The target is a GRAM domain-containing protein from Bacillus.

Target sequence: MGLKEQAMKDFQEKISSTECIQGMITTYYEIQNGVSGLVGIANANSTPVKGILAYTEQQLLFYSEILGNLPISLQIPYYQINKIKETKHVFALFKTFPAIAVFHQEQEIFTTLGNEEEFIRLQAFFEKIKLISTN

Starting minibinder sequence: SLAALRLLIAQFEQMKRRFDMSPSTIREGRFIIAVAYLNGERGGEVSDETKERLRRELERHGGDVEAAVAAVQ

All structures and binding outcomes here are computed predictions, not measurements.

## Trial 1: G29I

G29I, in binder helix 2, is superior to the starting design by the score. The glycine only grazes target L70, whereas isoleucine packs against both L38 and L70, although binder I32 loses its L70 contact. The added side chain probably fills a hydrophobic gap between these leucines. This variant becomes the parent, the best design so far.

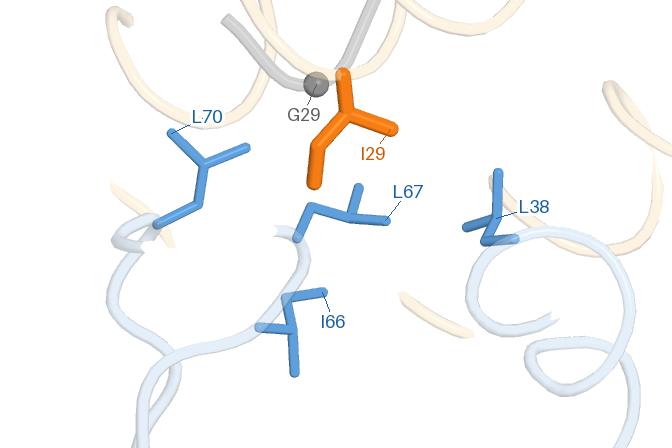
G29I near target L38, I66, L67 and L70, with the old side chain gray, the new one orange and target residues blue. Here and below, any dashes link polar atoms that lie close in one sampled model; a bond that most other predictions lack is treated as absent in the text.

## Trial 2: Q11L

The predicted effect of Q11L, in helix 1, is negative. Leucine still rests on target G34 but cannot make glutamine's hydrogen bond to the G37 backbone, and binder L8 also loses contact with G37. A polar side chain seems better suited to this stretch of target backbone. The parent stands.

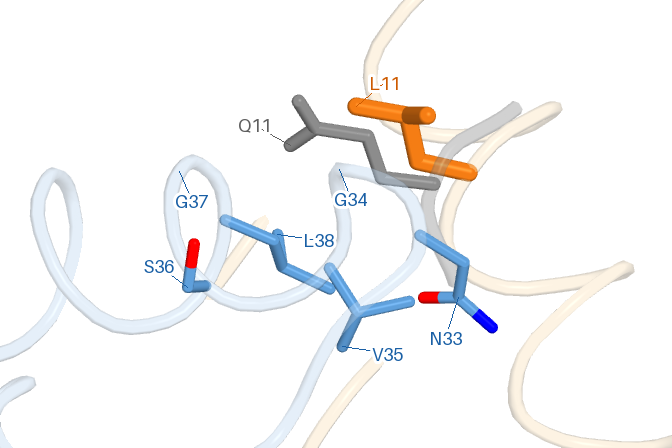
Q11L beside target residues N33 through L38.

## Trial 3: I32L

I32L, in helix 2, is computed to be neutral and is not adopted. Either isomer packs on target L67. Binder L8 and M15 lose their respective contacts with target I41 and I66, at no evident cost.

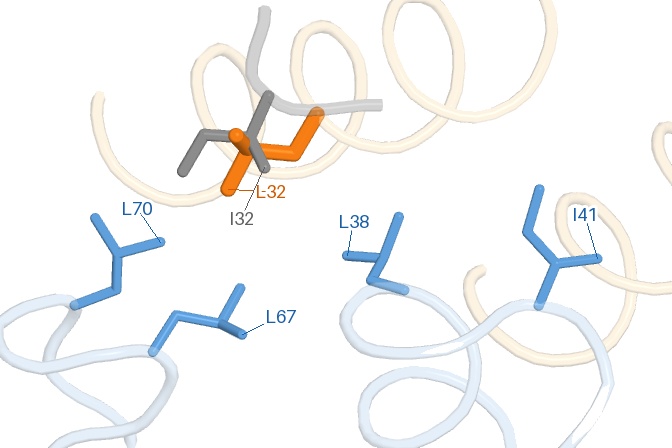
I32L with target L38, I41, L67 and L70.

## Trial 4: Q11F/E28H

Q11F/E28H is far inferior by the score and is discarded. In the parent, Q11 touches target G34 and hydrogen-bonds to the G37 backbone, while E28 in helix 2 lies against target L70. The variant cannot be placed reliably on the target. Replacing a hydrogen-bonding amide with a bulky ring may contribute, but the two effects are not separable.

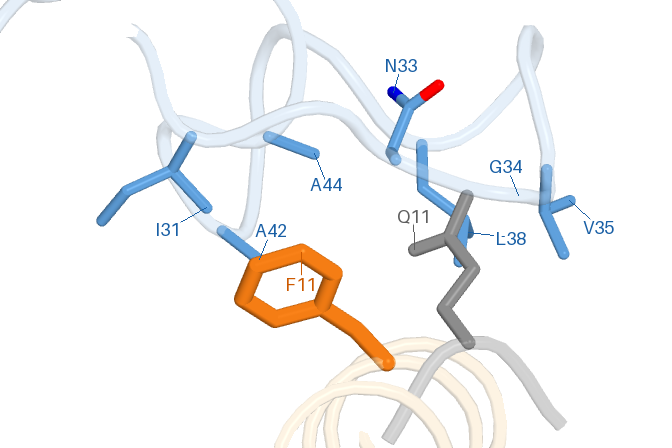
Q11F among target residues including N33, G34, V35 and L38.

## Trial 5: R18N

R18N, in helix 1, is computed to be strongly unfavorable. The parent's arginine forms a salt bridge with target E108, packs on E106 and hydrogen-bonds to the backbones of Q32 and Q107. Short, neutral asparagine probably cannot sustain this network, and its binding mode is uncertain. R18 stays.

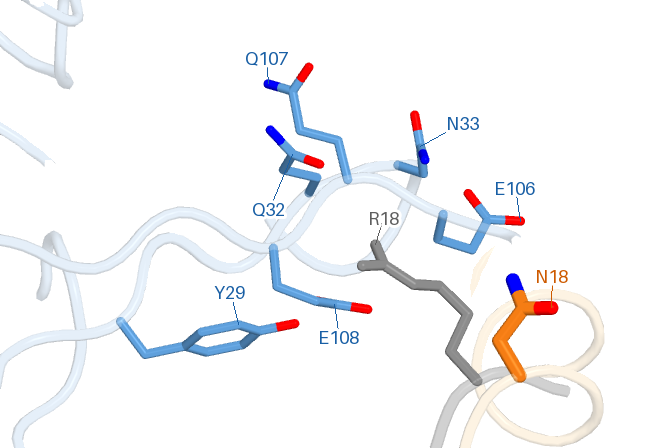
R18N overlaid on the parent's pose, near target Q32, E106, Q107 and E108.

## Trial 6: T25R

T25R, in helix 2, has a large negative predicted effect and is dropped. Threonine sits against target L70, while the arginine variant yields no dependable arrangement of the complex. A long, charged side chain may fit poorly beside this leucine.

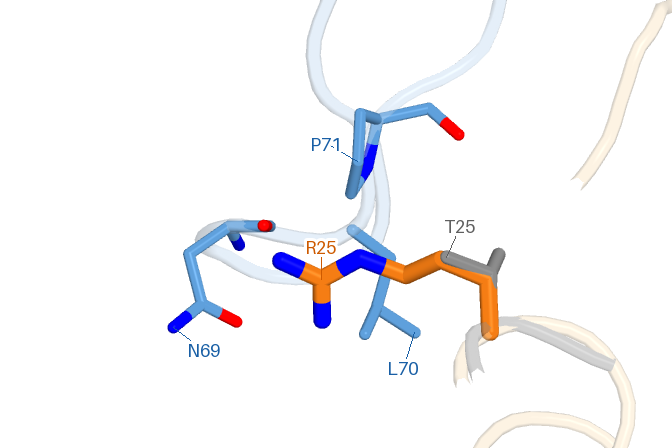
T25R laid onto the parent's pose, beside target N69, L70 and P71.

## Trial 7: R18E/F19E

By the score, R18E/F19E is far inferior, so the parent is retained. R18 normally pairs with target E108, and the loop residue F19 packs against target Y29, I72 and L74. The variant has no well-defined placement. Repulsion from the acidic patch and a charge on the hydrophobic patch are both plausible causes.

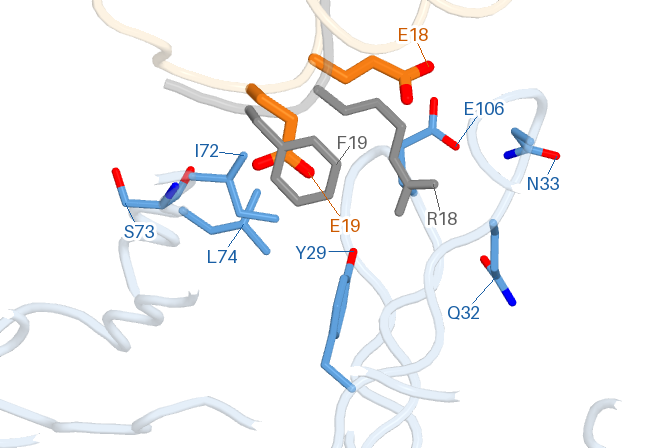
R18E/F19E superposed on the parent's pose, with target residues including Y29, I72, L74 and E106.

## Trial 8: T25W

T25W is computed to be highly unfavorable and is not kept. Threonine's packing on target L70 gives way to an uncertain binding geometry. Since arginine and tryptophan differ in chemistry but are both large, limited room at binder position 25 is a reasonable inference.

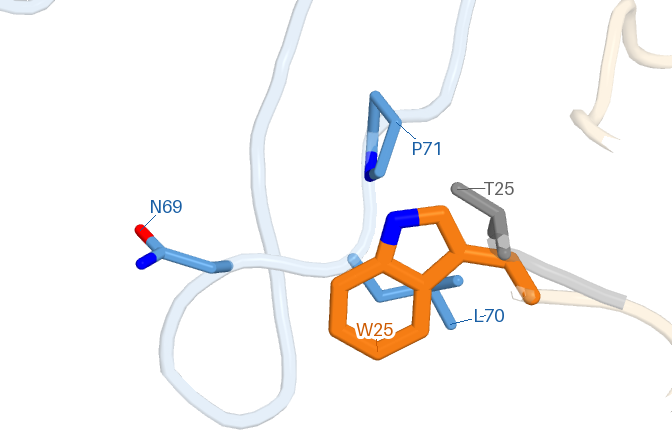
T25W next to target N69, L70 and P71.

## Trial 9: F12L/I29G

The predicted effect of F12L/I29G is strongly negative, leaving the parent in place. Binder F12, in helix 1, and I29 both contact target L38, and I29 also reaches L70. With both reduced in size, the binder is not docked with confidence. Too little hydrophobic bulk around L38 is a likely reason, and trial 1 already shows a disadvantage for G29.

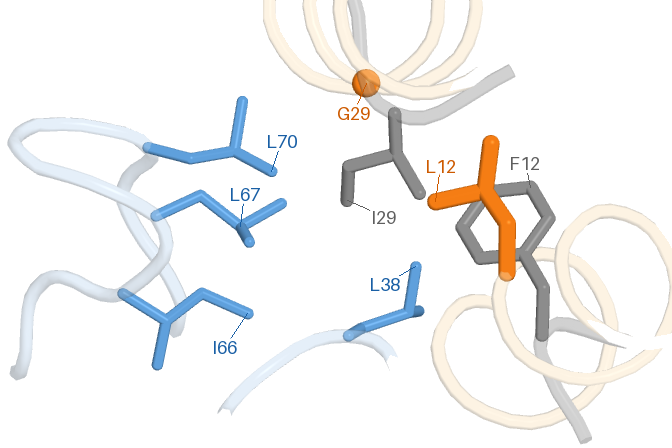
F12L/I29G with target L38, I66, L67 and L70.

## Trial 10: F19N/I29T

F19N/I29T is markedly inferior by the score and is set aside. The parent's F19 covers target Y29, I72 and L74, and its I29 meets L38 and L70, but the variant's contacts cannot be assigned reliably. Both substitutions put smaller, polar groups at hydrophobic sites, so either could be responsible.

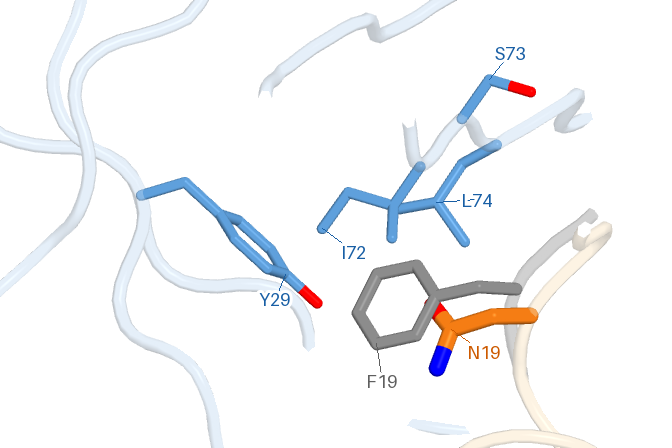
F19N overlaid on the parent's pose, near target Y29, I72, S73 and L74.

## Trial 11: D20Y

D20Y, in the loop between helices 1 and 2, is computed to be favorable and becomes the parent. Tyrosine exchanges aspartate's salt bridge with target K14 for packing against that lysine, while the backbone-to-backbone hydrogen bond with target S73 persists. Elsewhere, binder I29 gains target L67 and binder A36 loses target I41. The lysine's hydrocarbon stem may offer a ring more than its charge offers a carboxylate.

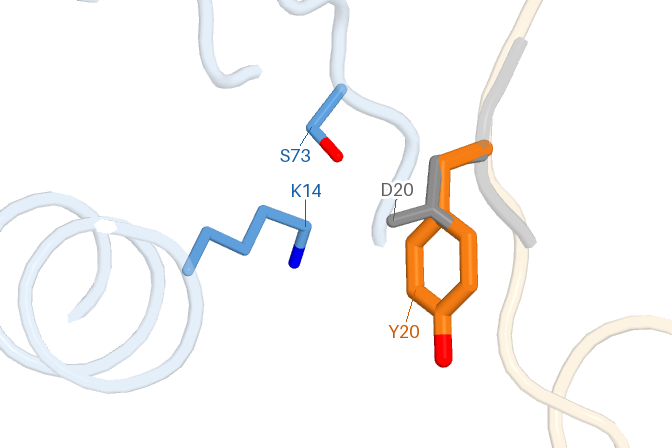
D20Y with target K14 and S73.

## Trial 12: F31H

F31H, in helix 2, leaves the score essentially unchanged and is not carried forward. Neither side chain touches the target consistently, which may explain the indifference, although binder I29 loses its contact with target L67.

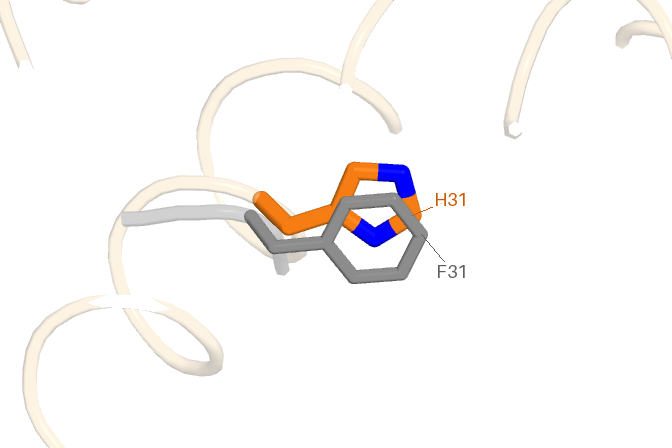
F31H, with no target residue near enough to show.

## Trial 13: Y20E/E28D

Y20E/E28D has a negative predicted effect and is rejected. E20 restores the salt bridge to target K14, packs on K14 and Q75, and keeps the S73 backbone bond. D28 still meets target L70, while binder I29 loses L67. The charge pair apparently does not compensate for losing the ring, though the shorter residue 28 may also matter.

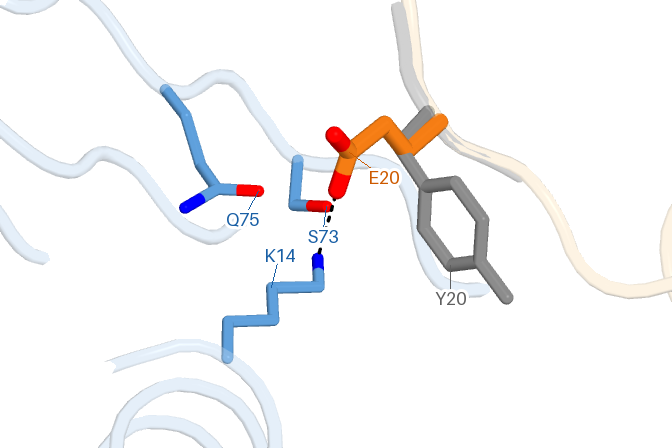
Y20E beside target K14, S73 and Q75.

## Trial 14: S1P

The predicted effect of S1P is neutral, and the parent is unchanged. Neither serine nor proline at the binder's N terminus makes a lasting contact with the target.

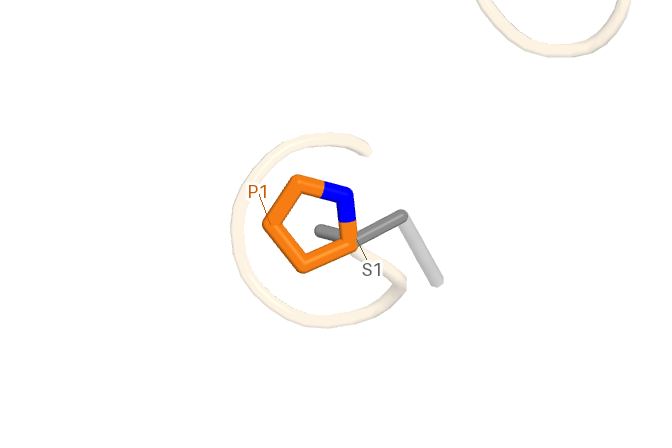
S1P, with no target residue within drawing range.

## Trial 15: Q11E/I32N

Q11E/I32N is inferior by the score and is not retained. Binder positions 11 and 32 still touch target G34 and L67, respectively, and binder I29 shifts from target L67 to I66. These contacts explain little. A negative charge near backbone carbonyls, or an amide against a leucine, could carry the cost.

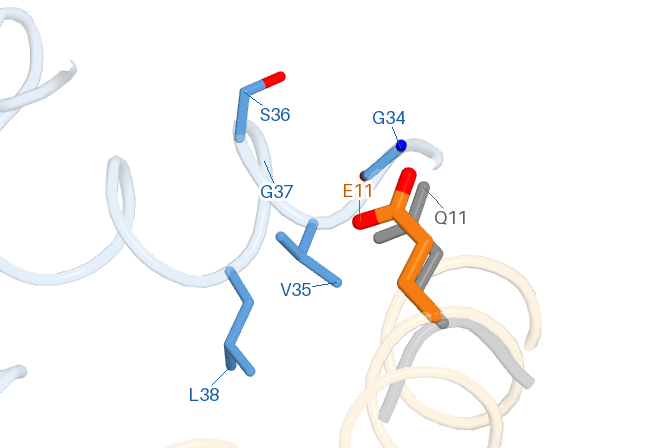
Q11E alongside target residues G34 through L38.

## Trial 16: Y20M

Y20M is computed to be unfavorable, so Y20 remains. Methionine preserves the packing on target K14 and the S73 backbone pairing, and adds a Q75 contact and further backbone hydrogen bonding to S73. The contacts alone do not account for the decline, but a rigid, flat ring may suit K14 better than a flexible chain.

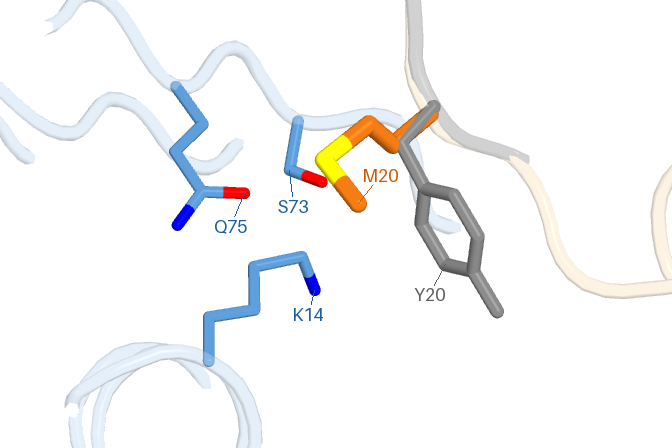
Y20M near target K14, S73 and Q75.

## Trial 17: R18S

For R18S, the predicted effect is large and negative, and the parent is kept. Arginine engages target E106, the Q107 backbone and E108, whereas serine gives no trustworthy model of the complex. As with asparagine, the loss of reach and positive charge is the likely cause.

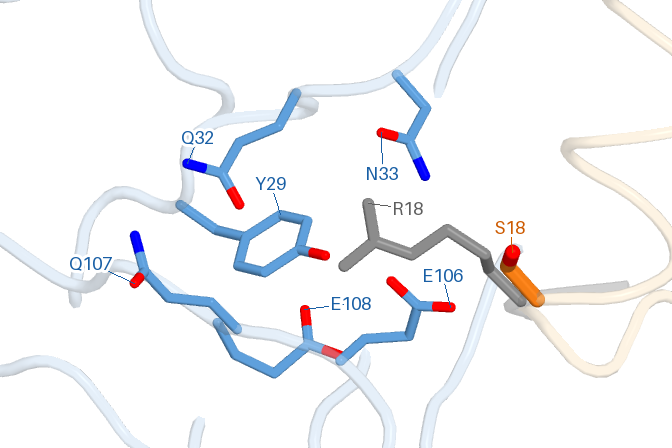
R18S placed on the parent's pose, near target Q32, E106, Q107 and E108.

## Trial 18: F12D

F12D is far inferior by the score and is discarded. Phenylalanine packs on target L38, but aspartate holds no consistent target contact, and binder I29 loses L67. A carboxylate is probably costly in this hydrophobic setting and might also disturb the binder's own packing.

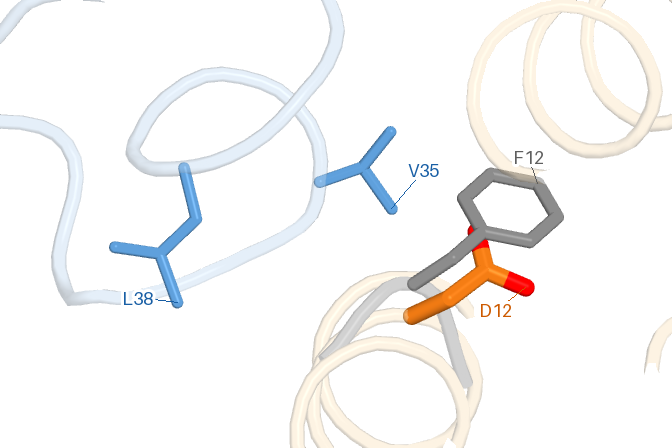
F12D with target V35 and L38.

## Trial 19: F12L/Q14E

The predicted effect of F12L/Q14E, both in helix 1, is positive, and the pair is adopted. L12 only brushes target L38, where F12 packed against it. E14 packs on target V35, whereas Q14 merely skimmed N33 and G34. Binder Q11 gains a hydrogen bond to the L38 backbone, while R18 loses its bond to target Q107 and I29 its contact with L70. Helix 1 may settle differently, but neither substitution can be credited alone. Set against trial 9, this suggests that tolerance of L12 depends on the accompanying residues.

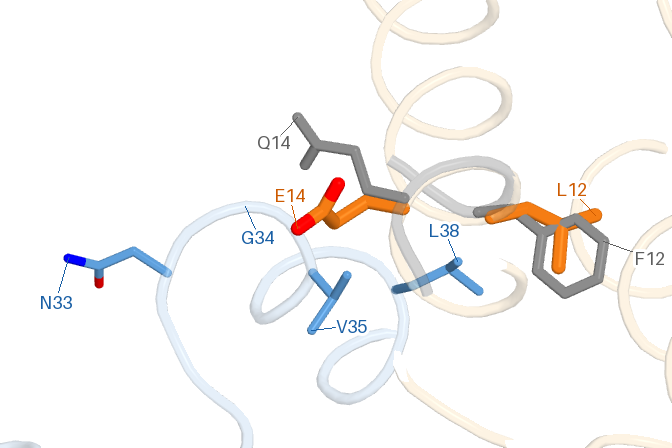
F12L/Q14E near target N33, G34, V35 and L38.

## Final design

The best design comes from trial 19 and carries F12L/Q14E/D20Y/G29I. It is far superior to the start by the score, and its interface is predicted with confidence.

Final sequence: SLAALRLLIAQLEEMKRRFYMSPSTIREIRFIIAVAYLNGERGGEVSDETKERLRRELERHGGDVEAAVAAVQ

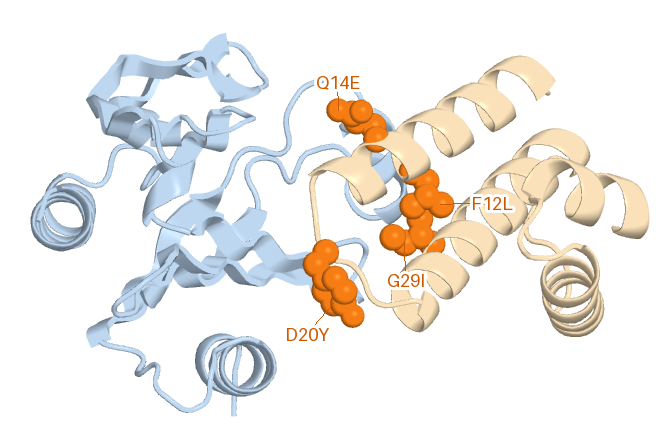
The final complex, with the target pale blue, the binder pale orange and side chains that differ from the start as orange spheres.

The predictions favor hydrophobic cover for target L38, I41, I66 and L67, supplied by binder L8, M15, I29, I32 and I33. Position 29 benefits from isoleucine over glycine, and position 32 accepts isoleucine or leucine. In the binder loop, they favor F19 against target Y29, I72 and L74, although F19 was only replaced alongside other residues. Tyrosine is preferred at position 20, lying on target K14 with its backbone paired to S73.

Among polar contacts, the predictions favor arginine at binder position 18, facing target E106 and E108, and glutamine at 11, bonding to the backbone of target G37 and L38. Binder E14, on target V35, is supported only together with L12. They disfavor short replacements for R18, bulky residues in place of T25 beside target L70, and aspartate in place of a hydrophobic residue at binder position 12.